Student: What is the target, and where does the binder sit?

Tutor: It is GreA, a bacterial transcription elongation factor. A 63-residue minibinder lays two helices across a site made of acidic loops, hydrophobic patches and one face of a target helix. Every structure here is computed, and changes in binding express how a prediction model rates each interface, not a measurement.

Student: The target sequence is: MNDLKPTLLTEEGLQRLTEELEYLTTVKREEIAERLHAAFEDGQDDDFVENAGLEAARNDQAFLEGRIQELEDILKNYEIIKEPNGADSVRIGSWVTISEEGFDEEERYHLVGPAEANPDESRISNESPLGRALLGAKVGDVVQVNSPNGILEFRILKIE

The starting binder is: SREEYLRLKYEARDAFAIGMWHIRALGKRNGLSAEEVAEKIEIAKQEFLALEKEIYLTYAANQ

Predicted starting complex, target first:
């Protein structure tokens, strides 16, 4: 089932994820291994302090290895998104400018697949609540988004 | 479950995106400097990254 459903990536997303995997497997993995080794050696002198530091390093390693596995799975089975060509409605790959009702400020987001989503870089997942609400919307539409802080309303100002 | 993990992961990312938007909008309305806004965003980013790690580690422990 999972082998039949490729991860959708932009060209830039493919490059970003490839570079991330290389960094994690070469630099970050070694860094965390050194932290684990240091925490293990320090524990020979003080059991109570050792347990806290070692547990933190083990948690970081687990998170790292989980991310590496996720990236490897993505890069084994992906499909490149062709950028929308002047579409009237929001599609995966669109840049969308929105404003929350009651606010004057605008924000611009790139609607992408979940694998390359990064809100800090204005990339939102088409599978997130906000992304799902935006898909298919047209300029002038108001969409409702369920969030942990309640229901929010956004107006579509521009689609690129 | 993996489905629940992905749901929580994506909800957290969405909340962070909206939160950054609110910080910028309210900061502008309240006359905060660009530096003050950036500091609030950095705090929110660190909280989001910690939450994302916690969500993954909870999922991994149940595997």

What happens on mutating the binder's lysine 53 to glutamine?

Tutor: Lys53, on the second helix, forms a salt bridge with the target's Asp60 and rests against Phe63. The mutant comes out ahead in the prediction and becomes the working design. Gln53 has no steady partner in this model, so its contacts don't explain the gain.

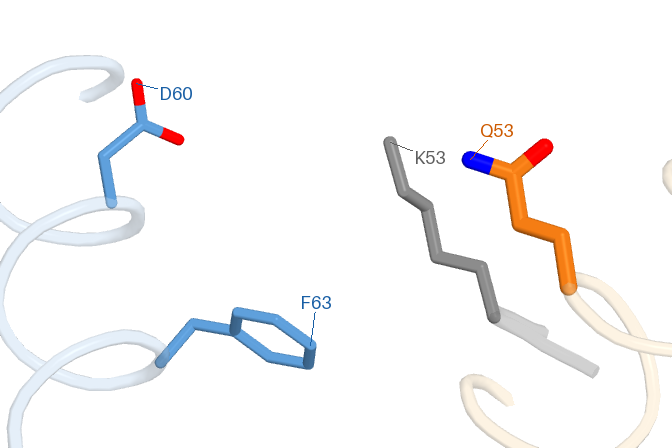
Lysine 53 to glutamine beside Asp60 and Phe63, with the old side chain gray, the new one orange and target residues blue. These views use one predicted model apiece and draw its polar contacts as dashes; the text goes by what most predictions agree on, which may be fewer bonds.

Student: And tryptophan 21 to tyrosine?

Tutor: Trp21, on the first helix, spreads over target residues including Glu100, Glu105, Glu107 and Phe154. The modelled interface improves greatly, and the mutation is kept. Tyr21 hydrogen-bonds to Glu100 and lies against Glu107, Leu152 and Phe154. A smaller ring with a polar tip probably suits this border between acidic and hydrophobic surfaces.

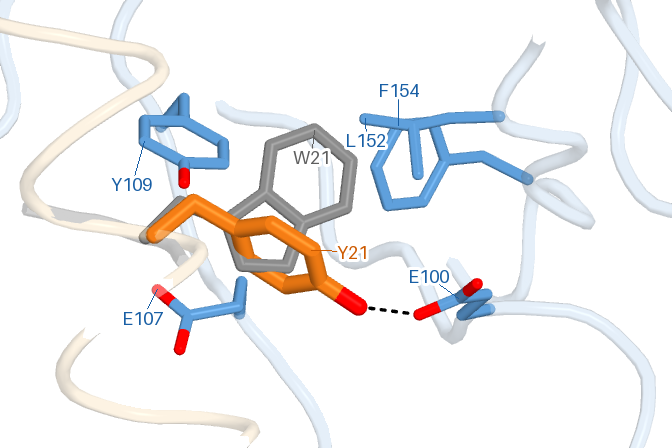
Tryptophan 21 to tyrosine among the target's Glu100, Glu107, Leu152 and Phe154, with the old binder laid onto the new pose.

Student: What about phenylalanine 16 to leucine?

Tutor: Phe16, on the first helix, leans on the target's Pro119. This mutant falls behind in the prediction and is dropped. Leucine still reaches Pro119, but an aromatic face may fit the proline ring better.

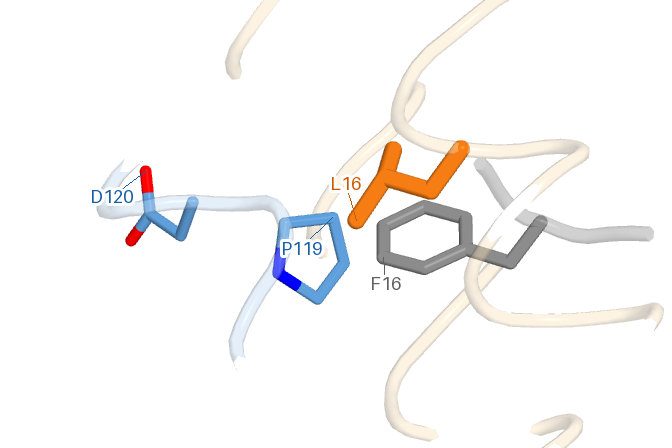
Phenylalanine 16 to leucine near the target's Pro119 and Asp120.

Student: One turn along, what does methionine 20 to arginine do?

Tutor: Met20 touches the target's Pro119 and Asp120. The prediction is about level, so the working design is unchanged. Arginine forms a salt bridge with Asp120 and hydrogen-bonds to both residues' backbones and to Ser122. The binder's Arg13 meanwhile loses contacts with Pro114 and Ala117, which may offset those additions.

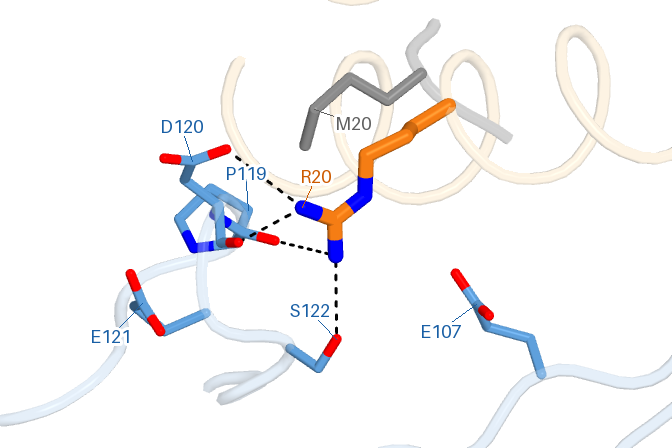
Methionine 20 to arginine with the target's Pro119, Asp120 and Ser122.

Student: How does leucine 57 to glutamate fare?

Tutor: Leu57, on the second helix, sits against the target's Asn59. The modelled interface deteriorates sharply, so leucine stays. Glu57 finds no lasting partner, and the binder's Gln53, which in the working design now reaches Asp60 and Phe63, loses both. A negative charge near Asp60 plausibly unsettles this end of the helix.

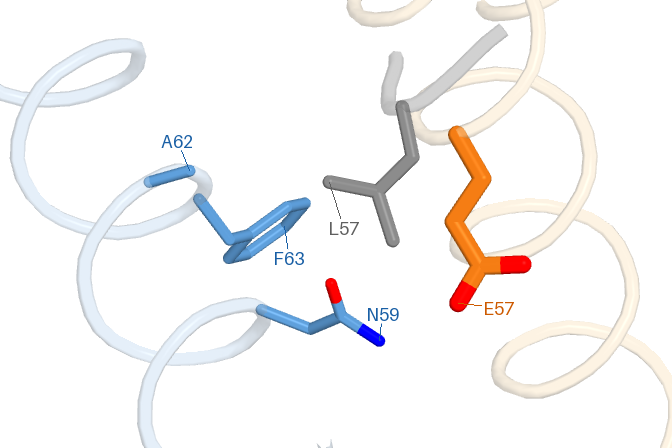
Leucine 57 to glutamate beside the target's Asn59, Ala62 and Phe63.

Student: Suppose phenylalanine 16 to leucine comes together with leucine 32 to aspartate?

Tutor: Phe16 rests on the target's Pro119, while Leu32, in a binder loop, has no regular contact. The pair comes out behind in the prediction and is discarded. Leu16 keeps touching Pro119, and Asp32 gains no partner. Since Leu16 alone is also a setback, it may be enough to account for this one.

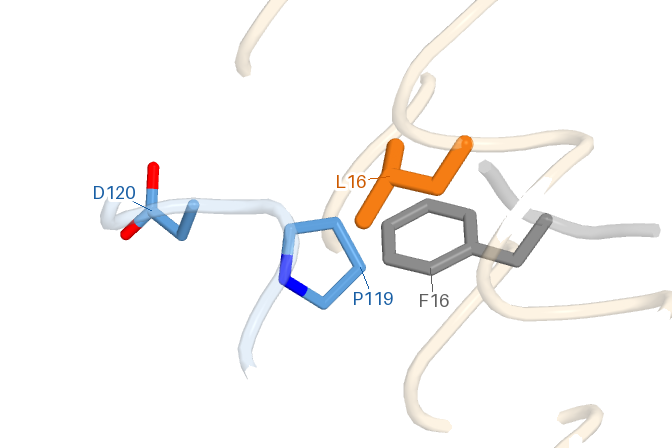
Phenylalanine 16 to leucine in the double mutant, near the target's Pro119 and Asp120.

Student: What of tyrosine 21 to phenylalanine?

Tutor: Tyr21 hydrogen-bonds to the target's Glu100 and touches Leu152 and Phe154. The mutant lands far behind in the prediction, and tyrosine remains. Phe21 loses that bond and both hydrophobic neighbours, lying toward Phe103, Glu105 and Glu106 instead. Only the hydroxyl differs, so it likely anchors the ring in a way neither phenylalanine nor tryptophan can.

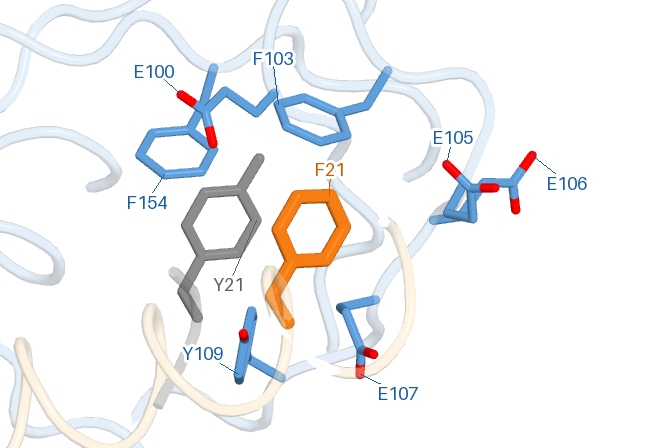
Tyrosine 21 to phenylalanine among the target's Glu100, Phe103, Glu105, Glu107 and Phe154.

Student: And tyrosine 56 to valine?

Tutor: Tyr56, on the second helix, covers Phe63 and Gly66 of the target helix. There is a large deterioration in the modelled interface, so valine is not kept. It touches only Phe63, and the binder's Gln53 loses its contacts. Glycine leaves a hollow on a helix surface, which a short, branched side chain probably cannot fill.

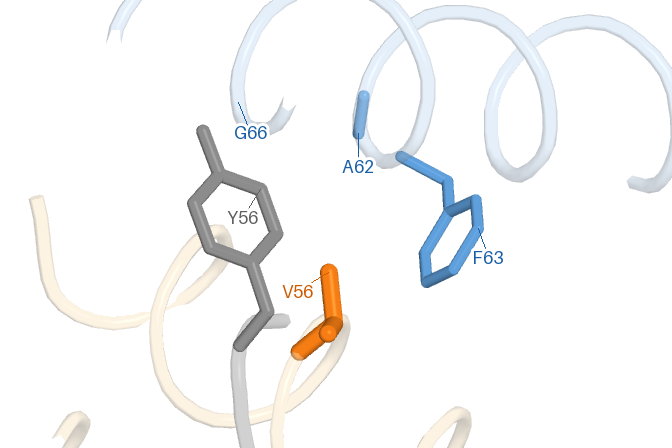
Tyrosine 56 to valine facing the target's Ala62, Phe63 and Gly66.

Student: What follows from lysine 45 to histidine?

Tutor: Lys45 extends from the second helix into a salt bridge with the target's Asp120. The modelled interface deteriorates, and lysine stays. Histidine hydrogen-bonds to Asp120 but is mostly uncharged at neutral pH, suggesting that the full positive charge matters.

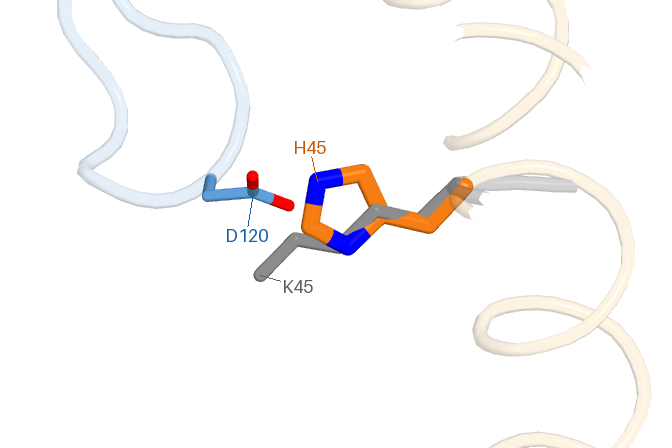
Lysine 45 to histidine next to the target's Asp120.

Student: How about arginine 13 to glutamate with methionine 20 to arginine?

Tutor: Arg13, on the first helix, hydrogen-bonds to the target backbone at Pro114 and Ala117 and touches Pro119; Met20 lies on Pro119 and Asp120. This mutant comes out ahead in the prediction, and both mutations enter the working design. The binder shifts: Glu13 rests on Pro119, Arg20 bonds to the backbone there and pairs with Asp120, and the binder's Tyr10 gains a hydrogen bond to Glu127. Arg20 alone makes little difference and Glu13 is not tried alone, so the credit goes to the pair. Perhaps releasing Arg13's bonds lets the helix settle where Arg20 is useful.

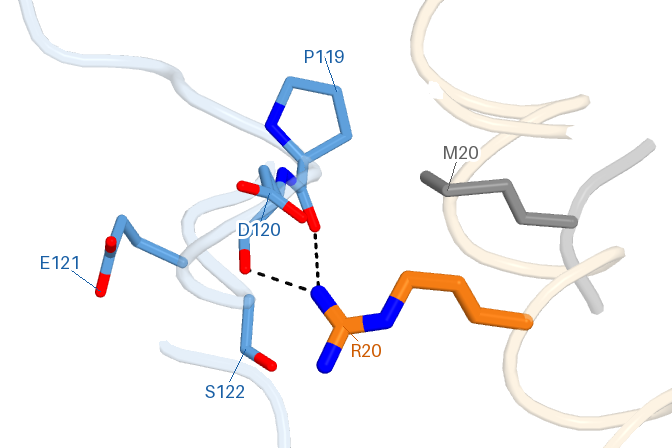
Methionine 20 to arginine in the double mutant, with the target's Pro119, Asp120, Glu121 and Ser122.

Student: What do glutamate 11 to tyrosine and leucine 26 to isoleucine do together?

Tutor: Both lie on the first helix, Glu11 against the target's Pro129 and Leu26 against Phe103. The prediction hardly moves, and neither is adopted. Tyr11 hydrogen-bonds to the backbone of Ser147 and meets Pro148, while Ile26 only grazes Phe103. A gain and a loss may cancel, or neither may matter much.

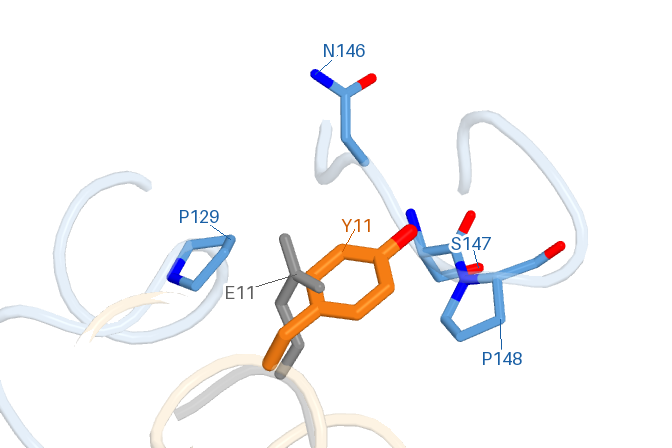
Glutamate 11 to tyrosine near the target's Pro129, Ser147 and Pro148.

Student: And glutamine 53 to methionine?

Tutor: Gln53 hydrogen-bonds to the target's Asp60 and touches Phe63. The mutant is roughly even in the prediction, so glutamine stays. Methionine lies against both residues without the hydrogen bond. Taken with the lysine result, this suggests that an uncharged side chain of suitable reach is enough.

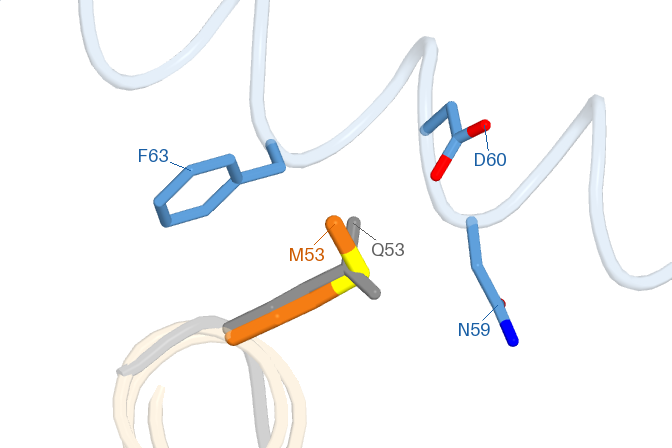
Glutamine 53 to methionine beside the target's Asn59, Asp60 and Phe63.

Student: What about phenylalanine 48 to methionine?

Tutor: Phe48 meets the target's Pro119 from the second helix. Methionine comes out behind in the prediction and is set aside. It still touches Pro119, although the binder's Tyr10 and Arg24 lose hydrogen bonds. As at position 16, this proline seems to prefer an aromatic neighbour.

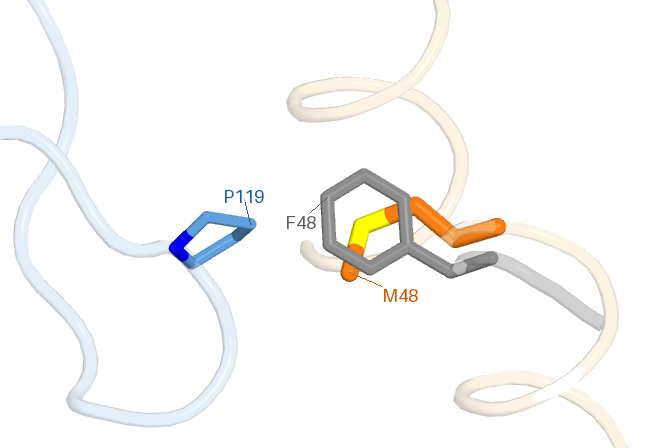
Phenylalanine 48 to methionine against the target's Pro119.

Student: What happens with arginine 20 to lysine plus arginine 24 to lysine?

Tutor: On the first helix, Arg20 pairs with the target's Asp120 and Arg24 with Glu107, and each also bonds to nearby backbone. The modelled interface holds steady, and the arginines remain. The lysines preserve both salt bridges, though position 24 loses its bond to the backbone of Glu106. Charge appears to count for more than arginine's shape.

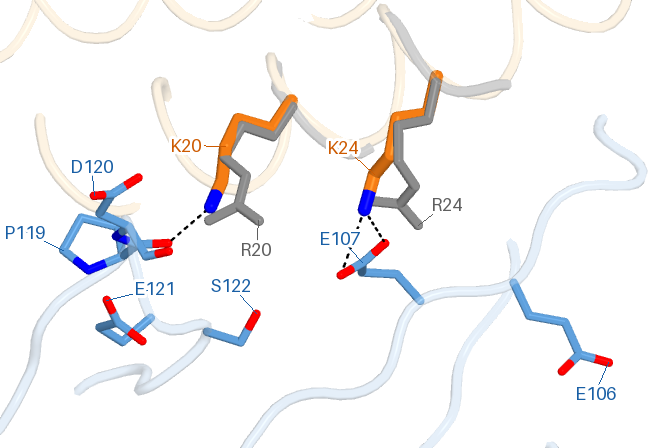
Arginines 20 and 24 to lysine, with the target's Glu106, Glu107, Pro119 and Asp120.

Student: And aspartate 14 to lysine with arginine 24 to tyrosine?

Tutor: Asp14, on the first helix, hydrogen-bonds to the target's Ser128 and the backbone of Leu130, while Arg24 holds Glu106 and Glu107. The mutant drops far behind in the prediction and is discarded. The model cannot place it reliably, so no new contacts can be read. Lysine cannot accept hydrogen bonds as aspartate does, and tyrosine cannot form the salt bridge; either or both could be responsible.

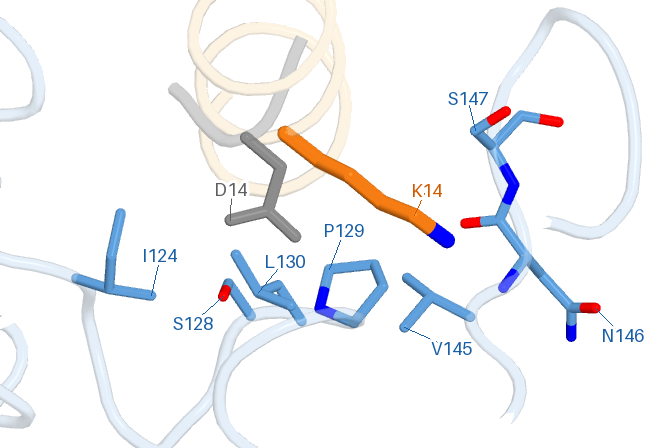
Aspartate 14 to lysine near the target's Ser128, Pro129 and Leu130, with the mutant laid onto the earlier design's pose.

Student: How does aspartate 14 to phenylalanine fare on its own?

Tutor: Asp14 starts with those same bonds to the target's Ser128 and Leu130. The modelled interface deteriorates, so aspartate stays. The ring contacts Pro129, Leu130, Val145 and Ser147, but this added packing apparently does not repay the lost hydrogen bonds.

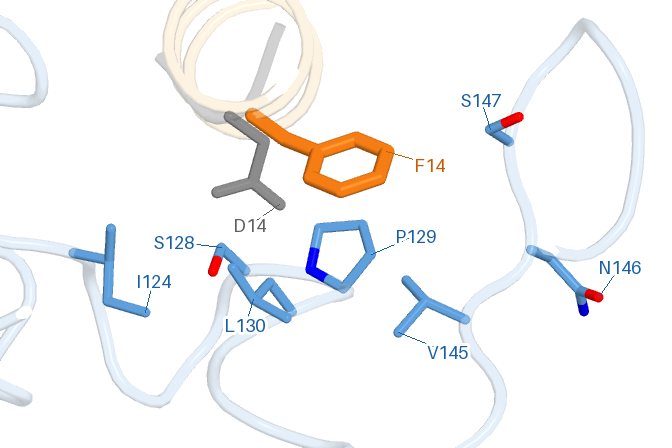
Aspartate 14 to phenylalanine among the target's Ser128, Pro129, Leu130, Val145 and Ser147.

Student: What does tyrosine 56 to tryptophan do?

Tutor: Tyr56 lies over the target's Phe63 and Gly66. The two designs are about tied in the prediction, and tyrosine is retained. Tryptophan covers both residues and adds Ala62. Given the valine result, a ring that reaches Gly66 seems to be what counts.

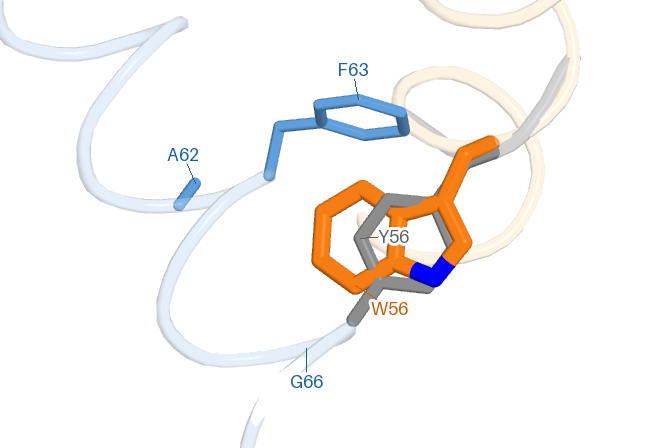
Tyrosine 56 to tryptophan facing the target's Ala62, Phe63 and Gly66.

Student: And histidine 22 to arginine?

Tutor: His22, on the first helix, hydrogen-bonds to the target's Glu100 and touches Phe103. Little changes in the prediction, so histidine remains. Arginine forms a salt bridge with Glu100 but leaves Phe103, and the binder's Tyr21 loses some packing, probably an even trade.

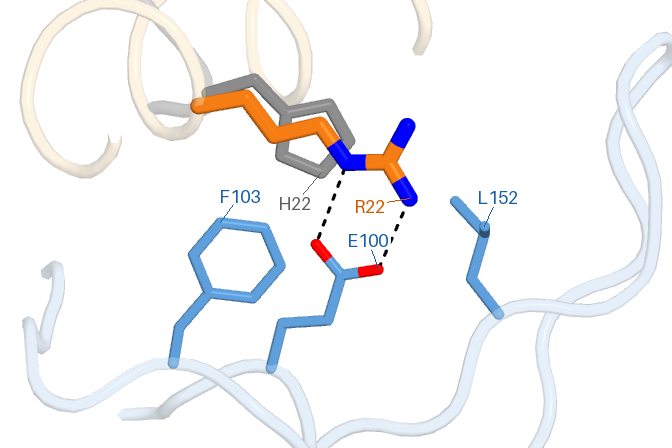
Histidine 22 to arginine near the target's Glu100, Phe103 and Leu152.

Student: Which design is best overall?

Tutor: The one carrying lysine 53 to glutamine, tryptophan 21 to tyrosine, arginine 13 to glutamate and methionine 20 to arginine. It comes out far ahead of the start in the prediction, with a confidently modelled interface. Its sequence is: SREEYLRLKYEAEDAFAIGRYHIRALGKRNGLSAEEVAEKIEIAKQEFLALEQEIYLTYAANQ

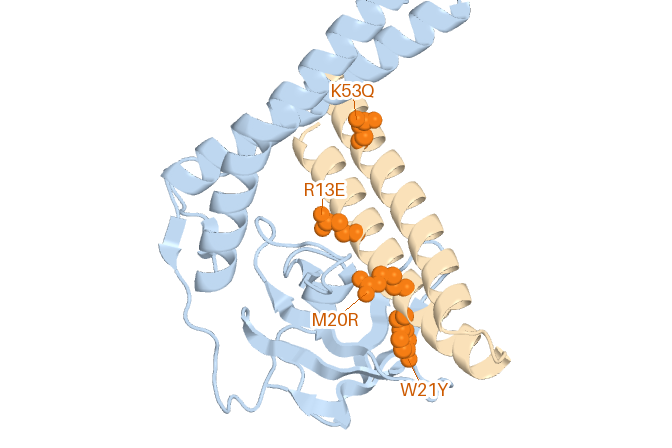
The whole final complex, with the target pale blue, the binder pale orange and side chains that differ from the start as orange spheres.

Student: So what does this target want from a binder?

Tutor: On the binder's first helix, the predictions favor tyrosine at 21, offering a ring and a hydroxyl near the target's Glu100, and aspartate at 14, bonding to Ser128 and the Leu130 backbone. Around the target's Pro119 they favor aromatic rings at 16 and 48. Positive side chains meet the acidic residues: Lys45 and Arg20 at Asp120, and Arg24 at Glu107. Arg20 helps in combination with Glu13, and lysines serve about as well at 20 and 24.

Against the target helix, they favor a large aromatic at 56, leucine at 57 and an uncharged residue at 53. They argue against removing the hydroxyl at 21, shrinking 56, making 57 acidic, weakening the charge at 45, or trading the hydrogen bonds at 14 for bulk.